Minibinder replacements against a Pirellulaceae DUF4347 protein

A phenylalanine on a helix, beside a long strand available for backbone pairing, was the most distinctive residue of this site. The target was a DUF4347 domain-containing protein from Pirellulaceae, possibly a single domain of it, and the binder was an 83-residue minibinder. All structures and binding outcomes here were computed, not measured.

Target sequence: MKHRFYAHINLVVLSKEDFSSDPQLKSNLAQFFQIDGLKARELLKNEYFTILAHGEPENLDGLNDQASLGWIHNLYQAYGKRRKILLLACDTGWVLCRKVAMMLKQQVIAPNSEATFDFKTGNIIVTGDNKSKWVKCYPSGNMEYSRGKVLEASFLE

Starting binder: SAAEERELRRIQRLLDRAAREAAVLAIHGAPRDEVDQVFRDLVAELEAAGFDVELPAVRYAPEISPTYRRVELEPILEVERRQ

Co-folded model of the target and the binder:
């Protein structure tokens, strides 16, 4: 019996400066693809449009707040395919995530602190104090916070 | 069967790994032939493991500049255990 298998990789990386001279972004990129054997990976593969960049609460690094929104809007209109968005840019869960969700009428998840990768488990983790969470932003502007610091499949659903 | 389900999950994991490796090459600006080689190596591995394998042309849409990189890859793999 013939079986059909499908994979879909979609990643956008924005670098403030030349990507080739950004060791932190290179490290984050290398670690992003080490997600293996997790339901979270299936959801990210099938249902999410992922943007990787440095971030601040209101903007992607290298762009001001208005430019960040415009850039994300144009990118999503071209390539988003109505998928949910994972905005892997540190701190953007504070402000930018909500604005993007309202602007695009789409669910957006972003960390409100630094995001790191646990190579051993394949998990993506927000680091910081007890206020440091993954933030899910809705088209309405409503925000939902993760229970823990791991980006869990139940939160991605 | 449980054995068949494990085999199918293993093949999916191999495809996912190949797609990730290809994406890393692509986002660093590697030539298309080097990206394609990742998938040819996957096909060879599965054929050596006793499968007949078809891999249609992979949709491949890189955009590479100093400050902006985008990669989209959509491989489709068709596999049948050889008699």
């Amino acid at each position: 019996m013939k079986h059909r298998f499908y994979a879909h990789i979609n990643l956008v990386v924005l670098s403030k400066e030349d990507f080739s001279s950004d060791p932190q972004l290179k490290s984050n990129l290398a670690q992003f693809f080490q997600i293996d054997g997790l339901k979270a990976r299936e959801l990210l593969k099938n249902e999410y449009f992922t943007i990787l960049a440095h971030g601040e609460p209101e903007n992607l690094d290298g762009l001001n707040d208005q430019a960040s929104l415009g850039w994300i809007h144009n990118l999503y209109q071209a390539y988003g395919k109505r998928r949910k968005i994972l905005l892997l840019a540190c701190d953007t869960g504070w402000v930018l995530c909500r604005k993007v969700a309202m602007m695009l009428k789409q669910q957006v998840i972003a960390p409100n602190s630094e995001a790191t990768f646990d190579f051993k488990t394949g998990n993506i983790i927000v680091t910081g104090d007890n206020k440091s969470k993954w933030v899910k932003c809705y088209p309405s502007g409503n925000m939902e916070y993760s229970r823990g610091k791991v980006l869990e499949a139940s939160f991605l659903e | 069967s449980a054995a068949e389900e494990r085999e199918l999950r293993r093949i999916q994991r191999l495809l996912d790994r190949a797609a990730r490796e290809a994406a890393v090459l692509a986002i660093h600006g590697a030539p298309r032939d080097e990206v394609d080689q990742v998938f040819r190596d996957l096909v060879a591995e599965l054929e050596a493991a006793g499968f007949d394998v078809e891999l249609p042309a992979v949709r491949y849409a890189p955009e590479i500049s100093p400050t902006y990189r985008r990669v989209e890859l959509e491989p489709i793999l068709e596999v049948e255990r050889r008699q």

The binder's first helix lay across target Phe5, Ile9 and Phe33, while its third strand paired with the target's backbone from His3 to Val13. Each mutant was made from the incumbent, the best design up to that point, and compared with it.

Binding under Arg70Pro/Pro75Leu was predicted to be severely impaired. In the binder's pairing strand, Arg70 had rested on target Val12 and Tyr79, and Pro75 had met target Ala7 through both packing and a backbone hydrogen bond. The mutant gave no reliable complex. A new proline may have distorted the strand, though the two replacements were not separated.

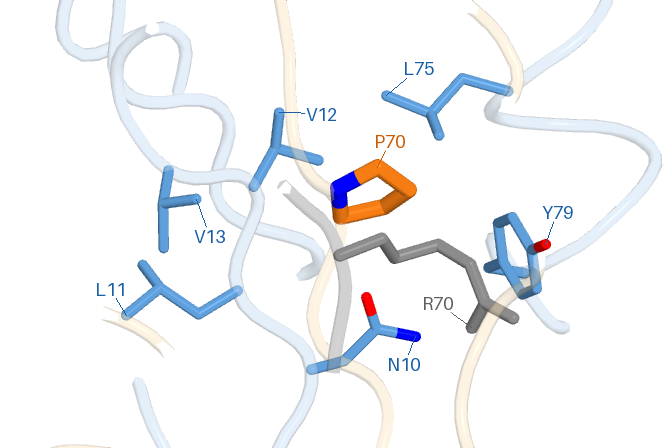
Arg70Pro near target Val12 and Tyr79, with the old side chain in gray, the new one in orange and target residues in blue. Only one of the repeated predictions is pictured each time, with dashes for its possible hydrogen bonds; some don't hold up in repeat predictions, and the text doesn't count them.

The Arg69Lys mutant looked like a step backward in the prediction. Lysine kept the strand's backbone bond to target Val13 and its packing on Phe19. Nearby, binder Pro66 lost its backbone bond to target Phe19, while binder Thr67 and Tyr68 picked up target Trp71 and Leu14. These exchanges did not clearly explain the decline.

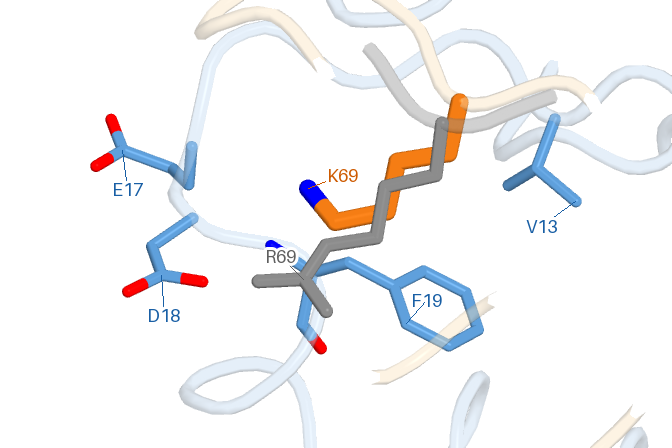
Arg69Lys near target Val13 and Phe19.

With Ala19Pro in the binder, predicted binding fell sharply. Ala19 had sat against target Ile9 from within the first helix, and the mutant could not be placed with confidence. Proline lacks the amide hydrogen that a helix needs, so it probably disrupted this supporting element.

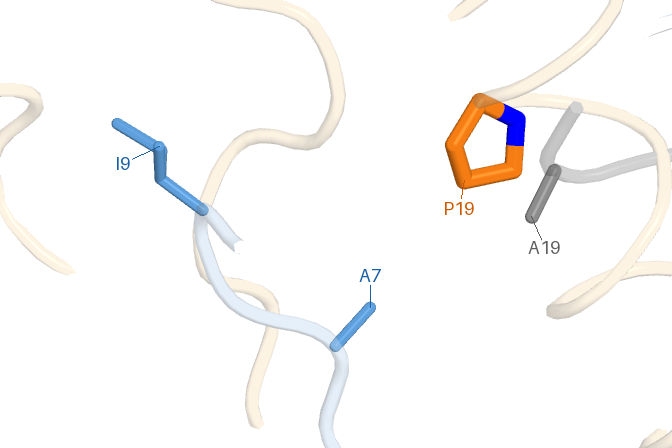
Ala19Pro near target Ala7 and Ile9.

Variant Arg70Tyr/Ile76Glu behaved as an improved binder in the model and became the incumbent. Tyr70 covered target Val12 and Tyr79 as arginine had, plausibly a better match for that largely nonpolar patch. Glu76 turned a packing contact with target Arg4 into a salt bridge. Binder Tyr68 also gained packing and a hydrogen bond with target Tyr79, while hydrogen bonds from binder Glu63, Pro66 and Glu74 disappeared. Either replacement could have supplied the gain.

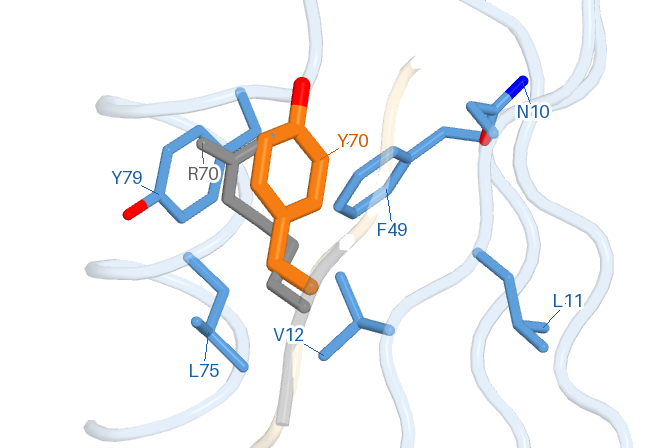
Arg70Tyr near target Val12, Leu75 and Tyr79.

Leu8Lys/Val71Tyr was probably a much worse binder, according to the prediction. Binder Leu8 had packed against target His3 and Phe5, and Val71 had paired with the backbone of target Leu11. No dependable pose emerged. Charge on the helix's nonpolar face or a bulky ring in the strand could each have been responsible.

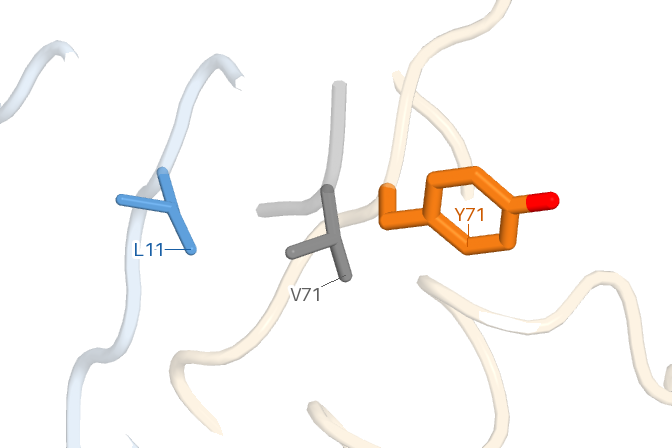
Val71Tyr near target Leu11, overlaid on the earlier design's pose.

Binding under Tyr68Met/Val79Gln was predicted to be greatly weakened. Binder Tyr68 had nestled among target Val12, Trp71, Leu75 and Tyr79, hydrogen bonding to the last. At the strand's other end, binder Val79 had paired with target His3 and touched Phe5. The mutant had no convincing placement, perhaps because methionine lacked the ring and hydroxyl, or because glutamine was too polar beside target Phe5.

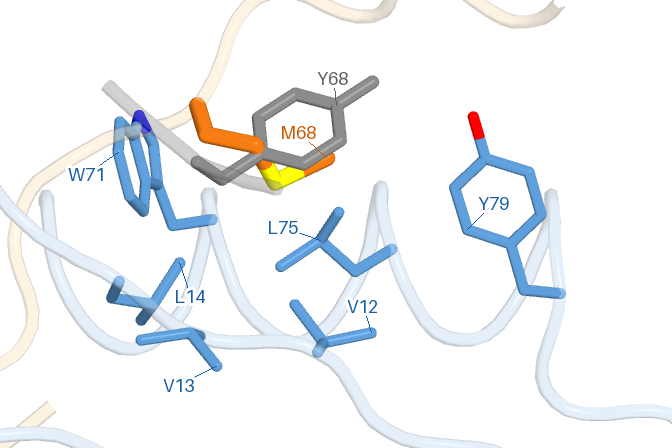
Tyr68Met near target Val12, Trp71, Leu75 and Tyr79, overlaid on the earlier design's pose.

The Arg69Trp/Leu77Glu mutant looked like a long step backward in the model. Both binder positions had made backbone bonds, to target Val13 and Phe5 respectively, and Arg69 had also leaned on target Phe19. No trustworthy complex remained. Tryptophan may have been too bulky, or glutamate ill suited to the surroundings of target Phe5.

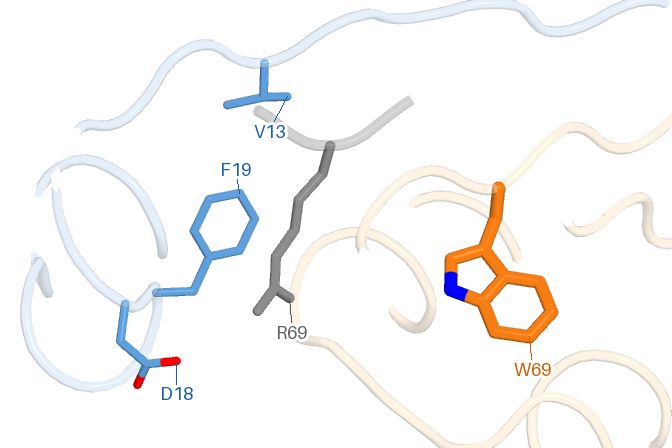
Arg69Trp near target Val13, Asp18 and Phe19, overlaid on the earlier design's pose.

When Ala23Pro was made, expected binding dropped steeply. Binder Ala23 had fitted against target Ile9 and Phe33, and the mutant's position was left uncertain. As one turn earlier, proline probably broke the helix where it met the target.

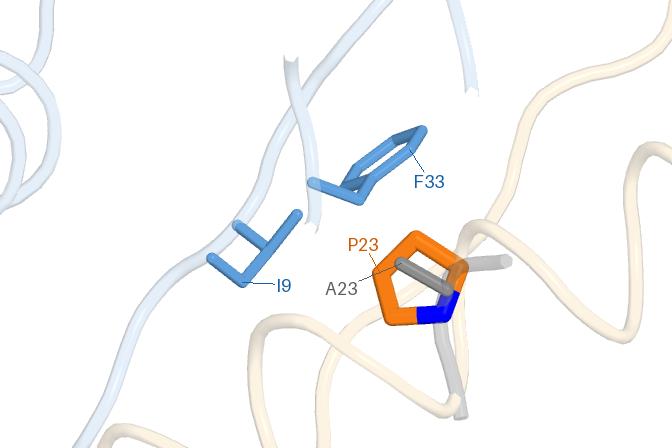
Ala23Pro near target Ile9 and Phe33, overlaid on the earlier design's pose.

Variant Glu72Phe behaved as a badly compromised binder in the prediction. Glutamate had hydrogen bonded to target His8, packed on His8 and Asn10, and formed salt bridges with Lys81 and Arg83. Phenylalanine instead packed and paired with target Leu11 in a shifted pose, and binder Val24 and Tyr68 lost their hold on target Phe33 and Val12. Removing the acid from this polar, basic patch seemed to let the strand slip.

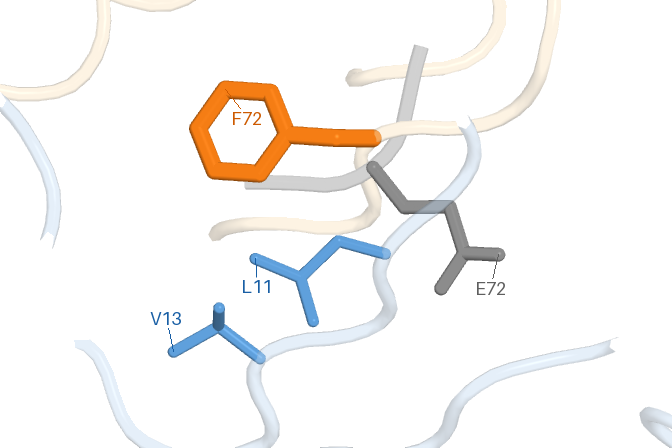
Glu72Phe near target Leu11 and Val13, with the old binder overlaid on the new pose.

Tyr70Pro/Pro75Leu was, by the computation, probably a far worse binder. Binder Tyr70 had covered target Val12 and Tyr79, and Pro75 had paired with target Ala7. Again no reliable complex formed. Since these substitutions only ever appeared together, strain from Pro70 could not be distinguished from crowding by Leu75.

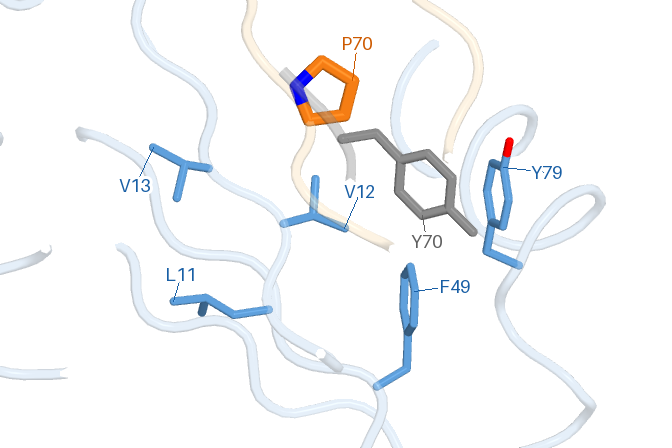
Tyr70Pro near target Val12, Phe49 and Tyr79.

Binding under Val24Phe was predicted to improve, and this mutant became the incumbent. Valine on the binder's helix had touched only target Phe33, whereas phenylalanine reached Ala30 as well. Binder Leu73 also gained packing on target Ile9. As a lone replacement, it earned the credit, most likely because the larger ring covered more of the target helix's nonpolar face.

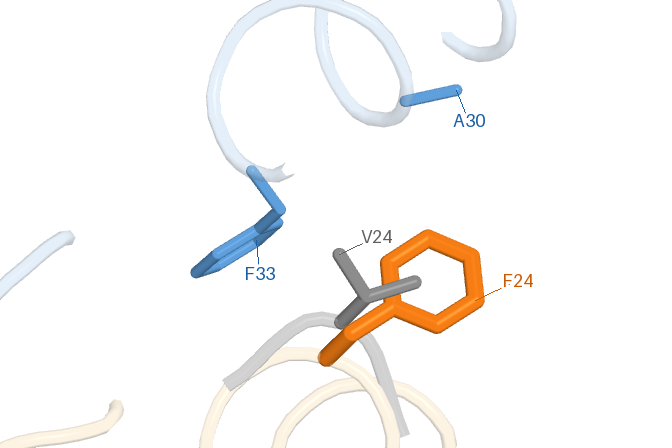
Val24Phe near target Ala30 and Phe33.

The Glu72Arg/Glu80Asp mutant looked like a major setback in the prediction. Binder Glu72 had engaged target His8, Asn10, Lys81 and Arg83, while Glu80 had lain along target Met1 and Lys2, bonding to the backbone of Met1. The mutant found no credible pose. Reversing the charge beside basic residues was the likelier cause, although the shorter aspartate may have contributed.

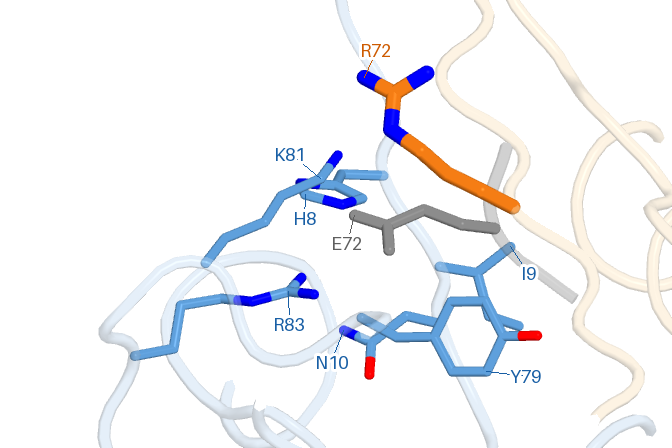
Glu72Arg near target His8, Asn10, Lys81 and Arg83, overlaid on the earlier design's pose.

With Glu72His alone, modelled binding went down heavily. No reliable arrangement replaced glutamate's contacts with target His8, Asn10, Lys81 and Arg83. Histidine can hydrogen bond but carries no negative charge, so together with phenylalanine and arginine it suggested that this position needed an acid.

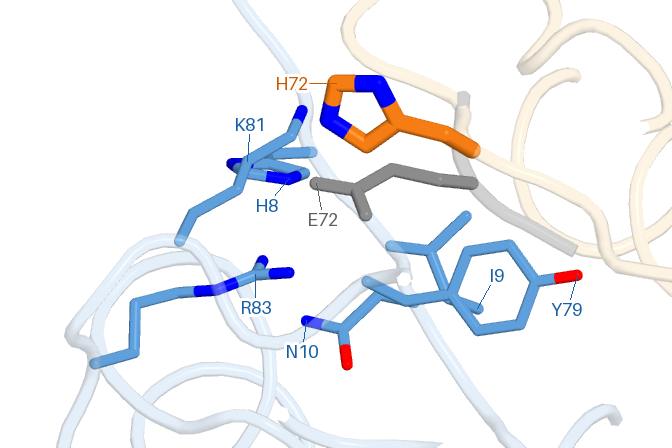
Glu72His near target His8, Asn10, Lys81 and Arg83, overlaid on the earlier design's pose.

Variant Ser65Asn/Glu74Thr behaved as a much poorer binder in the model. Binder Ser65 had made no lasting target contact, but Glu74 had hydrogen bonded to target Tyr6, packed on Tyr6 and His8, and formed a salt bridge with Lys81. The mutant could not be docked confidently. Threonine's shorter reach and missing charge were plausible causes, though Asn65 might have disturbed the binder's own fold.

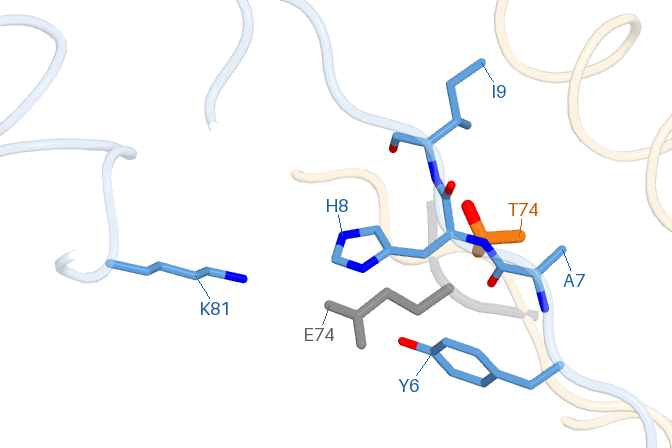
Glu74Thr near target Tyr6, His8 and Lys81, overlaid on the earlier design's pose.

Gln12Arg/Pro62Ala was probably a better binder, by the prediction, and became the incumbent. Arg12 kept the helix's packing on target Phe5 but gave up glutamine's hydrogen bond to the backbone of target Tyr6. Binder position 62 had no persistent target contact before or after. Target Ile9 gained binder Ala19 and Arg20 as partners and lost Leu73, and binder Thr67 left target Trp71. The contacts offered no clear reason for the improvement.

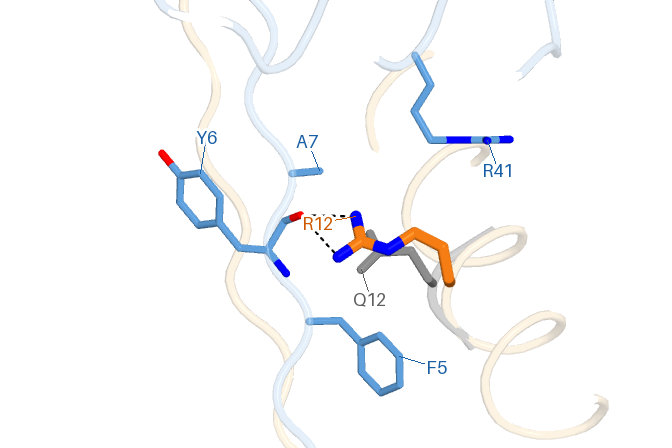
Gln12Arg near target Phe5, Tyr6 and Arg41.

Binding under Arg12Gln/Pro75Ala was predicted to improve, so both were carried forward. Restoring binder Gln12 recovered the hydrogen bond to target Tyr6. Ala75 kept the backbone bond to target Ala7 without proline's packing, and may have let the strand relax. Binder Arg13 gained a salt bridge to target Asp36, and binder Phe24 and Arg69 reached target Leu29 and Val13. Binder Ala19 left target Ile9, and the salt bridges from binder Glu72 and Glu74 to target Lys81 vanished, suggesting that those were dispensable. Neither replacement was tested alone.

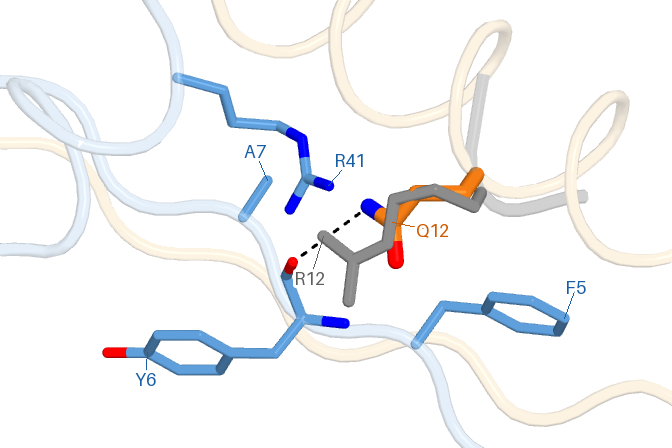
Arg12Gln near target Phe5, Tyr6 and Arg41.

The Ala75Phe/Leu77Ile mutant looked like a step backward in the model. Both binder positions kept their backbone bonds, to target Ala7 and Phe5, and Ile77 added packing on Phe5. Phe75 found nothing new to pack against, however, and the recently gained contacts with target Asp36, Leu29 and Val13 were lost. The changed side chains may have nudged the binder out of its earlier fit.

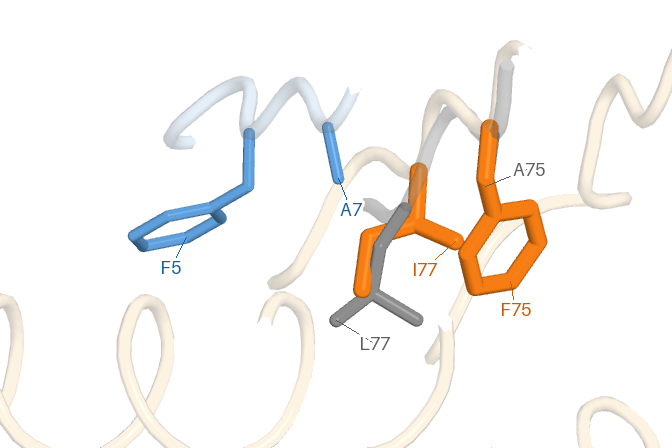
Leu77Ile and Ala75Phe near target Phe5 and Ala7.

The best design overall carried Val24Phe/Pro62Ala/Arg70Tyr/Pro75Ala/Ile76Glu, with position 12 back at glutamine. It was predicted to bind far better than the start, through a confidently modelled interface.

Final binder: SAAEERELRRIQRLLDRAAREAAFLAIHGAPRDEVDQVFRDLVAELEAAGFDVELPAVRYAAEISPTYRYVELEAELEVERRQ

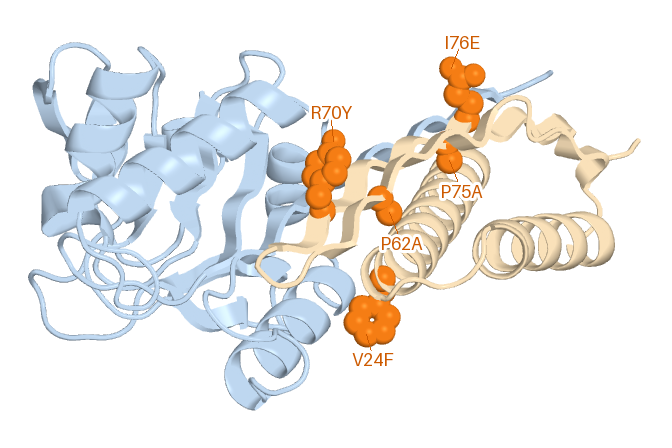
The whole final complex, with the target in pale blue, the binder in pale orange and side chains that differ from the start as orange spheres.

The predictions favored a long strand paired with the target's backbone through binder positions 69, 71, 73, 75, 77 and 79. On that strand they favored tyrosines at 68 and 70 over target Val12 and Tyr79, arginine over lysine at 69, and a small residue at 75. The clearest requirement was glutamate at 72, facing target His8 and Arg83. Glutamates at 74 and 76 lay on target Tyr6 in the best design, although their support came only from paired replacements.

Beside the strand, the predictions favored an unbroken helix, with binder Leu8, Ile11 and Leu15 on target Phe5, Gln12 reaching the backbone of target Tyr6, and phenylalanine at 24 over target Leu29, Ala30 and Phe33. Binder arginines at 13, 17 and 20 met target Asp36, and binder Asp16 met target Arg41, though none was varied. The predictions argued against proline at binder positions 19 and 23 and against giving up the acid at 72. More tentatively, they disfavored proline at 70, bulky residues at 69, 71 or 75, and polar or charged residues at 8, 77 and 79 around target Phe5.